A phenylalanine lies face-out on the β-sheet of this cold-shock protein, with other aromatic rings beside it and lysines around the rim. Proteins of this family use such a surface to hold single-stranded nucleic acids. Here the protein is the target for a nanobody of 126 residues.

The target sequence: MANGTVKFFNQDKGFGFITPDDGGQDVFVHVSAVQGSTPLRDGQKVSYDLGQDRKTGKSKAENVRAI

The starting nanobody: QVQLVESGGGLVQAGGSLRLSCAVSGRLSDILSMGWFRQAPGKEREFVATIYVEGGITLYADSVKGRFTISRDTAKNMVFLQMNSLKIEDTALYYCAVELLNGGSYSSPDDIYDYWGQGTQVTVSS

All structures and binding outcomes below come from computation, and none from experiment. Residues are numbered sequentially along each chain, not by an antibody convention. Each candidate is made from the current lead and judged against it, beginning with the starting nanobody, which has no reliable placement on the target.

The first candidate carries E to D at position 54 in CDR2 and Y to R at position 106 in CDR3, where no contacts can yet be assigned. The pair is predicted to be deleterious. The nanobody remains unplaced, so no structural reason can be given.

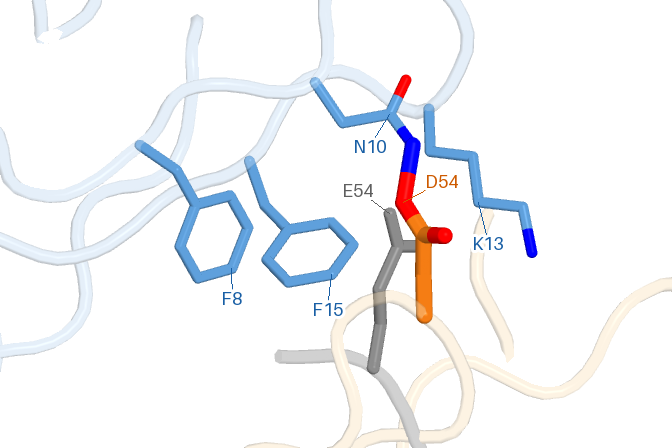
E to D at position 54, with the old side chain gray, the new one orange, and target F8, N10, K13 and F15 blue. Here and below, any dashes link polar atoms that lie close in one sampled model; a bond that most other predictions lack is treated as absent in the text.

The second candidate has N to D at position 102, turning a CDR3 amide into an acid. The replacement is predicted to be neutral. No definite binding mode emerges, and the starting sequence remains the current lead.

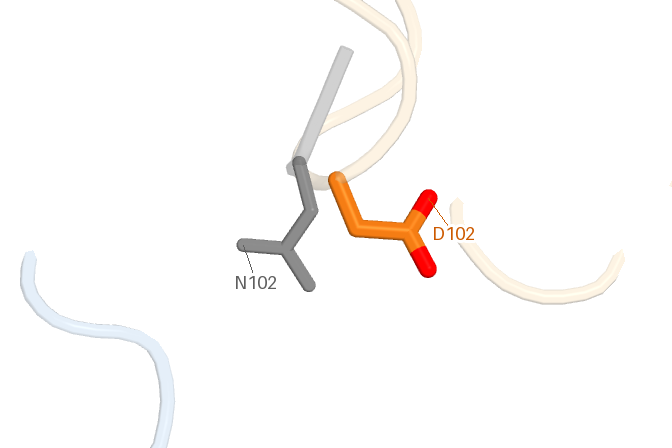
N to D at position 102, with the old binder laid onto the new pose and no target residue near enough to draw.

Next come L to Y at position 32 in CDR1, T to P at position 50 in CDR2, and E to T at position 99 and I to L at position 112 in CDR3. The set is computed to be unfavorable. With the complex still uncertain, contacts cannot say why.

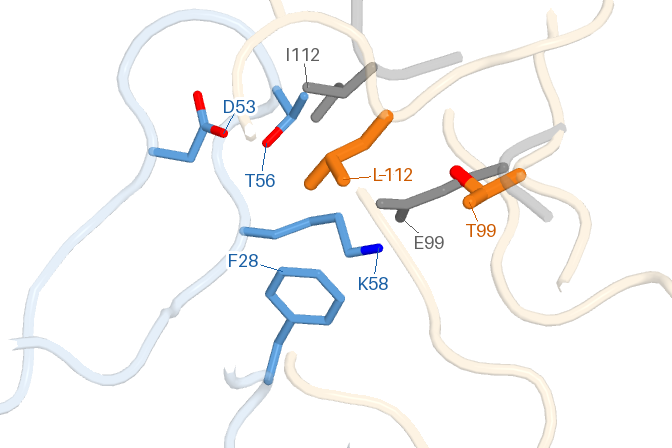
I to L at position 112 and E to T at position 99 near target F28, D53, T56 and K58, with the old binder laid onto the new pose.

The fourth candidate combines N to A at position 102 with Y to I at position 113, both in CDR3 and without assignable contacts. Predicted affinity rises sharply, and this becomes the current lead. The nanobody now takes a definite position, although neither new residue touches the target consistently. An indirect effect on loop shape is plausible, but neither replacement can be credited alone.

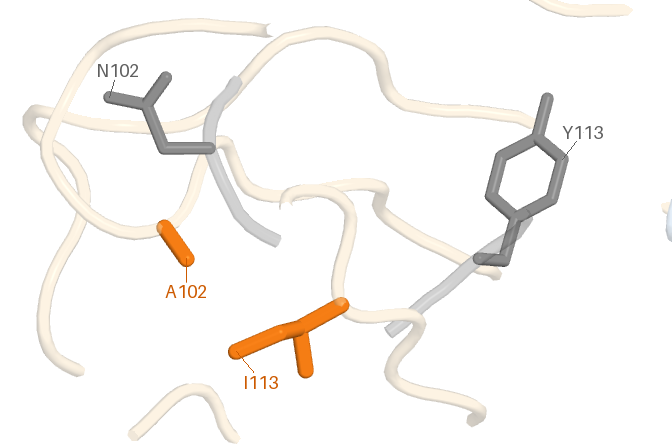
Y to I at position 113 and N to A at position 102, with the old binder laid onto the new pose and no target residue near enough to draw.

The fifth candidate has T to W at position 50, E to F at position 54, G to Q at position 104 and S to Y at position 105. In CDR2, T50 rests against target K58, while E54 lies on target F8, N10 and F15, hydrogen-bonding to N10 and forming a salt bridge with K13. In CDR3, S105 meets that same lysine and G104 grazes it. The candidate is far inferior by the score. It loses its defined placement, perhaps through added bulk or the removal of E54's polar bonds.

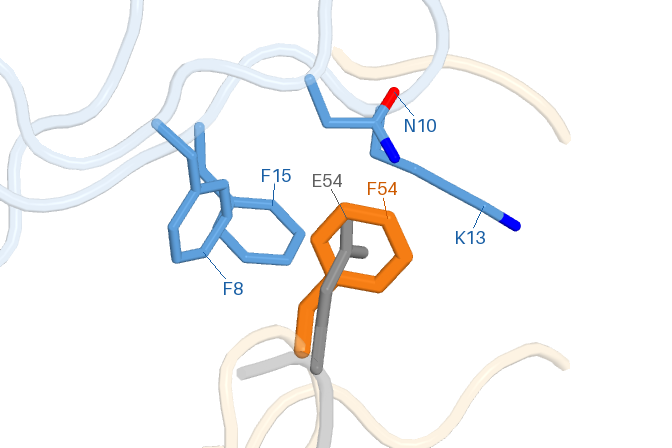
E to F at position 54, with target F8, N10, K13 and F15.

The sixth candidate makes one replacement, D to V at position 114, where the CDR3 aspartate only brushes target K55. It is predicted to be strongly beneficial and is carried forward. The valine nestles against target K55 and T56, and elsewhere binder D30 gains a salt bridge to target K13. A lysine offers a hydrocarbon stem as well as a charge, and this stem, together with the threonine methyl, probably suits a small nonpolar partner better than an acid.

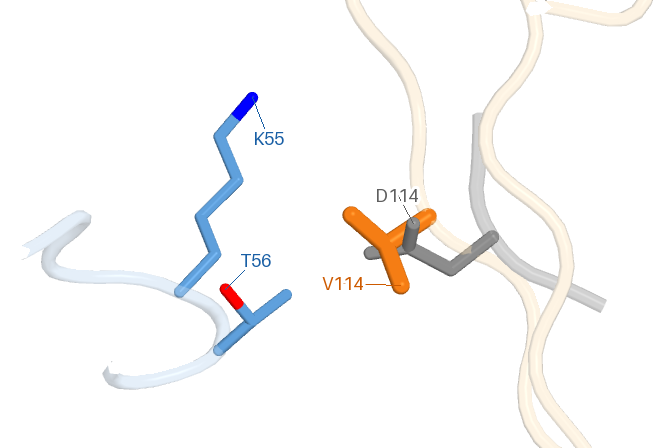
D to V at position 114, with target K55 and T56.

The seventh candidate brings T to G at position 58, L to V at position 59, Y to K at position 106 and D to M at position 110. Binder L59 leans on target Q25, which T58 skims. Binder Y106 lies against target K13 and makes a backbone hydrogen bond to target H30, while D110 grazes target K55. Predicted affinity falls. The new lysine has no steady partner, the other new residues touch only lightly, and binder V114 loses its packing on target K55. Thinner packing at several points may account for the decline.

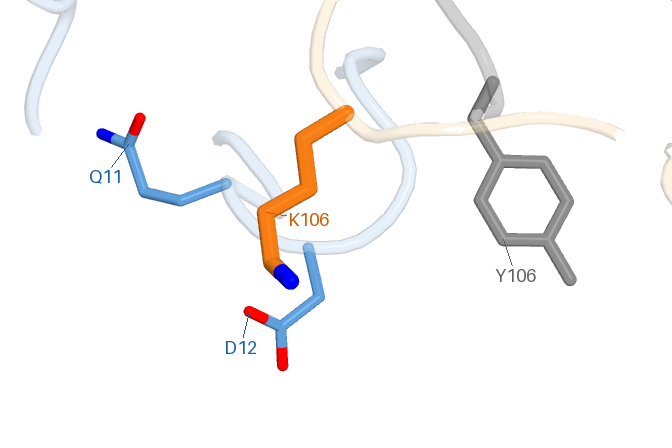
Y to K at position 106 near target Q11 and D12, with the old binder laid onto the new pose.

The eighth candidate has V to L at position 53 in CDR2 and, in CDR3, L to A at position 100, L to F at position 101 and D to G at position 111. Of the old residues, only L101 engages the target, at K13 and F15. The set is computed to be favorable, and all four replacements enter the current lead. Binder F101 keeps the same partners, and the other three still make no steady contact. A ring may fit better against a lysine stem and another ring, though effects on loop conformation could matter as much.

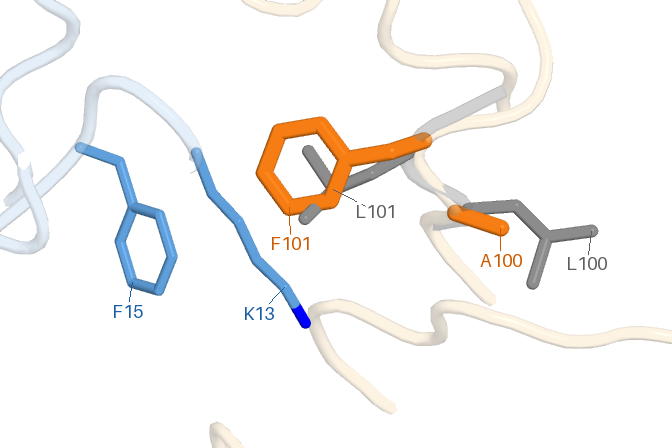
L to F at position 101 and L to A at position 100, with target K13 and F15.

The ninth candidate pairs S to D at position 108 with I to G at position 112. The serine skims target H30, and the isoleucine has a backbone hydrogen bond to target K55. Predicted affinity falls steeply. The glycine keeps that bond, D108 adds a backbone bond to target H30, and binder T50 gains contact with target K58. However, binder D30 loses its salt bridge and V114 its packing on target T56. Glycine may loosen the loop that positions the valine.

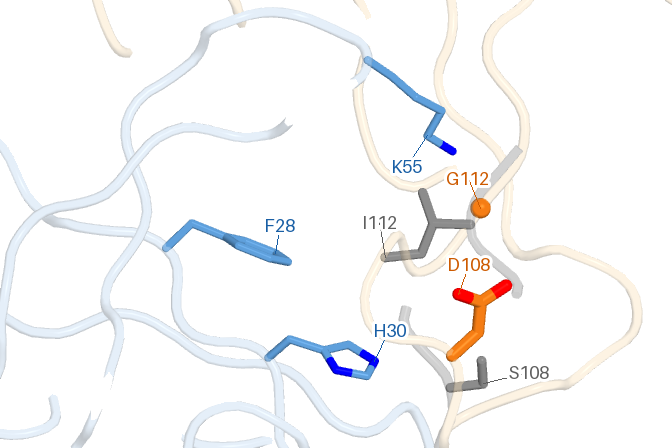
I to G at position 112 and S to D at position 108, with target F28, H30 and K55.

In the tenth candidate, I to P at position 112 accompanies P to D at position 109, whose proline sits against target S32. The pair is predicted to be very harmful. The backbone bond to target K55 survives, the aspartate just reaches target R54, and binder Y106 and D110 gain contacts with target H30 and K55, respectively. Yet binder D30, F101 and Y106 all lose their hold on target K13, suggesting that moving the proline reshapes CDR3 at that lysine's expense.

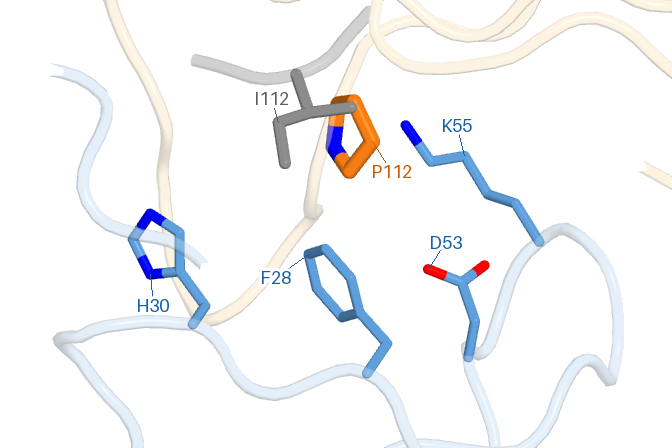
I to P at position 112, with target F28, H30, D53 and K55.

The eleventh candidate carries A to E at position 100, S to Y at position 107, I to L at position 112 and V to T at position 114. The alanine has no steady partner, the serine brushes target H30, V31 and S32, the isoleucine bonds to target K55, and the valine lies on K55 and T56. The result is inferior by the score. The tyrosine settles on target G14 and V31 and hydrogen-bonds to the backbone of target Q11. Against this, binder L112 disengages, T114 merely grazes target T56, and F101 loses target K13. These losses apparently outweigh the gains.

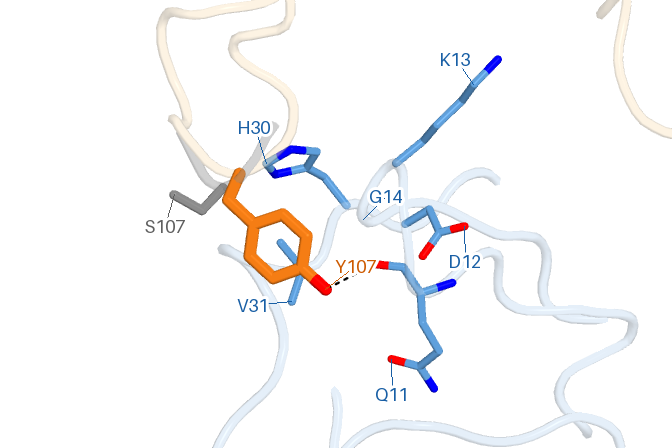
S to Y at position 107, with target Q11, D12, K13, G14, H30 and V31.

The twelfth candidate has I to V at position 57, Y to R at position 106, S to Y at position 108 and P to I at position 109. Binder I57 in CDR2 spans target F8 and F17, while the three CDR3 residues between them meet target K13, H30 and S32. The set is computed to be highly unfavorable. The shorter valine reaches only F17, and binder R106 and I109 have no steady contact, although Y108 finds target V31. Lost packing in both loops is a likely cause.

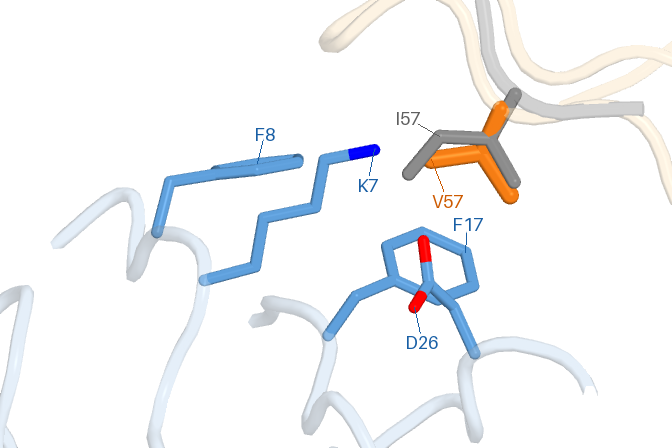
I to V at position 57, with target K7, F8, F17 and D26.

The thirteenth candidate combines L to Q at position 32, T to F at position 58, Y to F at position 106 and D to S at position 110. The leucine covers target F15 and F28, the tyrosine engages target K13 and H30, and the other two make glancing contacts. The combination is predicted to be strongly deleterious. Glutamine only skims the two rings, probably because an amide suits them poorly. Binder F106 retains neither tyrosine contact and just brushes target V31, so the hydroxyl may matter, although its effect is not isolated.

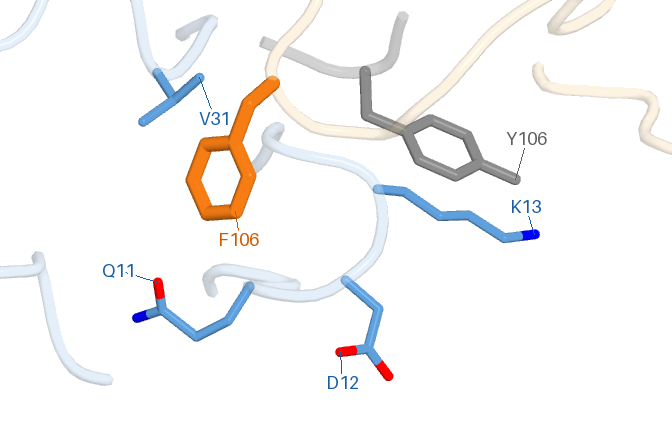
Y to F at position 106, with target Q11, D12, K13 and V31.

The fourteenth candidate has L to H at position 32, S to P at position 33, Y to N at position 52 and L to G at position 59. Binder Y52 lies on target F17 and F28 and hydrogen-bonds to target K58, which S33 grazes. Binder L32 meets target F15 and F28, and L59 meets target Q25. Predicted affinity falls a long way. No reliable placement remains, plausibly because much of the cover for the target's rings disappears at once.

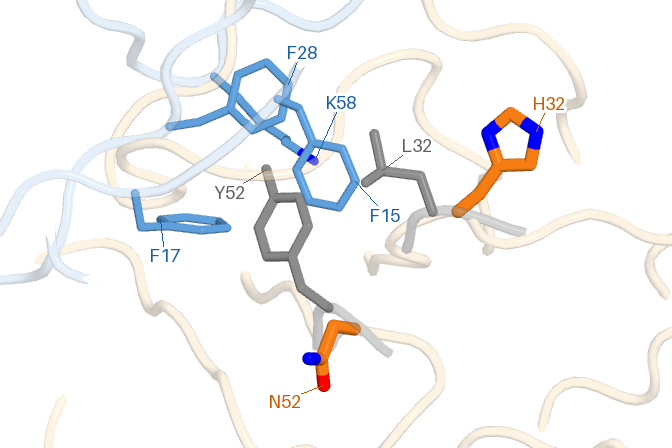
L to H at position 32 and Y to N at position 52 near target F15, F17, F28 and K58, with the variant laid onto the earlier design's pose.

The fifteenth candidate makes L to D at position 32, over target F15 and F28, and D to E at position 110, in light contact with target K55. It is far inferior by the score. Both acids form salt bridges, D32 with target K13 and E110 with target R54. But position 32 leaves the rings, binder D30 and F101 lose target K13, and E54 loses target F15. Although F101 picks up target F28, the new contacts seem a poor exchange for the leucine's packing.

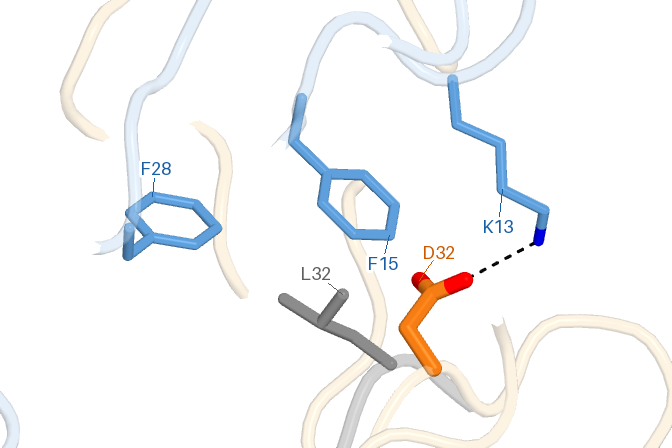
L to D at position 32, with target K13, F15 and F28.

The sixteenth candidate has only Y to A at position 52, where the tyrosine meets target F17, F28 and K58. The replacement is predicted to be harmful. Alanine still touches F17 but loses F28 and the hydrogen bond to K58. Tyrosine probably suits this spot because one side chain supplies both a broad ring and a polar tip.

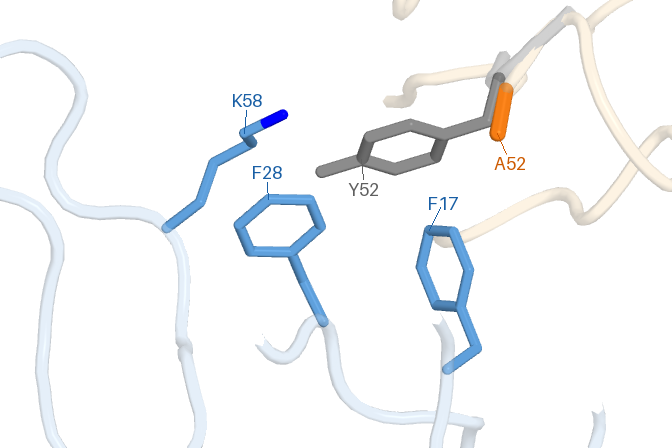
Y to A at position 52, with target F17, F28 and K58.

The seventeenth candidate carries Y to D at position 52, E to T at position 54, T to L at position 58 and P to L at position 109. Binder Y52 and E54 together touch target F8, F15, F17 and F28, the threonine skims target Q25, and the proline rests on target S32. The set is computed to be very unfavorable. The binding mode becomes uncertain, possibly because CDR2 gives up both ring contacts and hydrogen bonds.

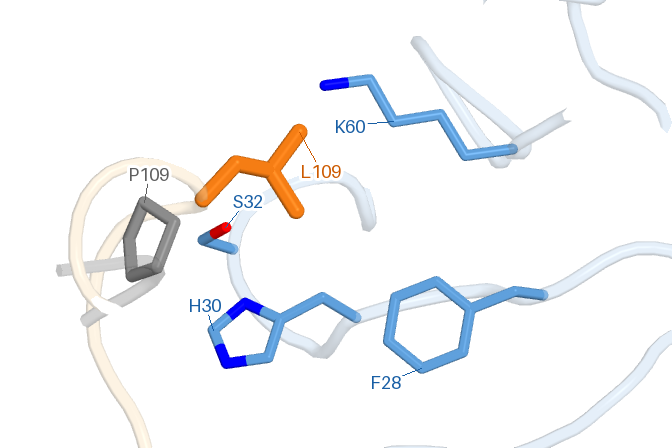
P to L at position 109, with target F28, H30, S32 and K60.

The best design overall is the eighth candidate, with a confidently modelled interface and a predicted affinity far above that of the start. It differs from the starting nanobody in having L53, A100, F101, A102, G111, I113 and V114.

Its sequence: QVQLVESGGGLVQAGGSLRLSCAVSGRLSDILSMGWFRQAPGKEREFVATIYLEGGITLYADSVKGRFTISRDTAKNMVFLQMNSLKIEDTALYYCAVEAFAGGSYSSPDGIIVYWGQGTQVTVSS

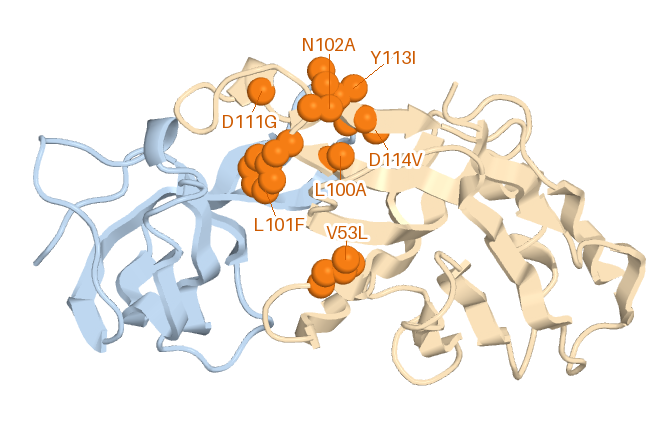
The whole final complex, with the target pale blue, the binder pale orange, and side chains that differ from the start as orange spheres.

The predictions favor a binder that covers target F8, F15, F17 and F28 with mostly nonpolar or aromatic side chains: leucine at position 32, tyrosine at 52, isoleucine at 57, and phenylalanine or leucine at 101. Glutamate at 54 adds both packing and a hydrogen bond to target N10.

At the rim, they favor using both the stems and the charges of the target's lysines. Target K13 pairs with binder D30 and lies against F101 and Y106. Target K58 pairs with binder E99, bonds to Y52 and rests on framework F37 and F47. Target K55 and T56 take a small hydrophobic residue at binder position 114, beside the backbone bond from I112. At the edges, binder L59, Y60 and K65 meet target Q25, and P109 meets target S32. Among these interface positions, only 52 and 114 are tested by single replacements, so the other preferences are less certain.

The predictions disfavor small or polar substitutes for binder L32 and Y52, and combinations that remove Y106 or P109 or put glycine or proline at position 112. They give little reward to a new salt bridge or hydrogen bond that comes at the cost of existing packing.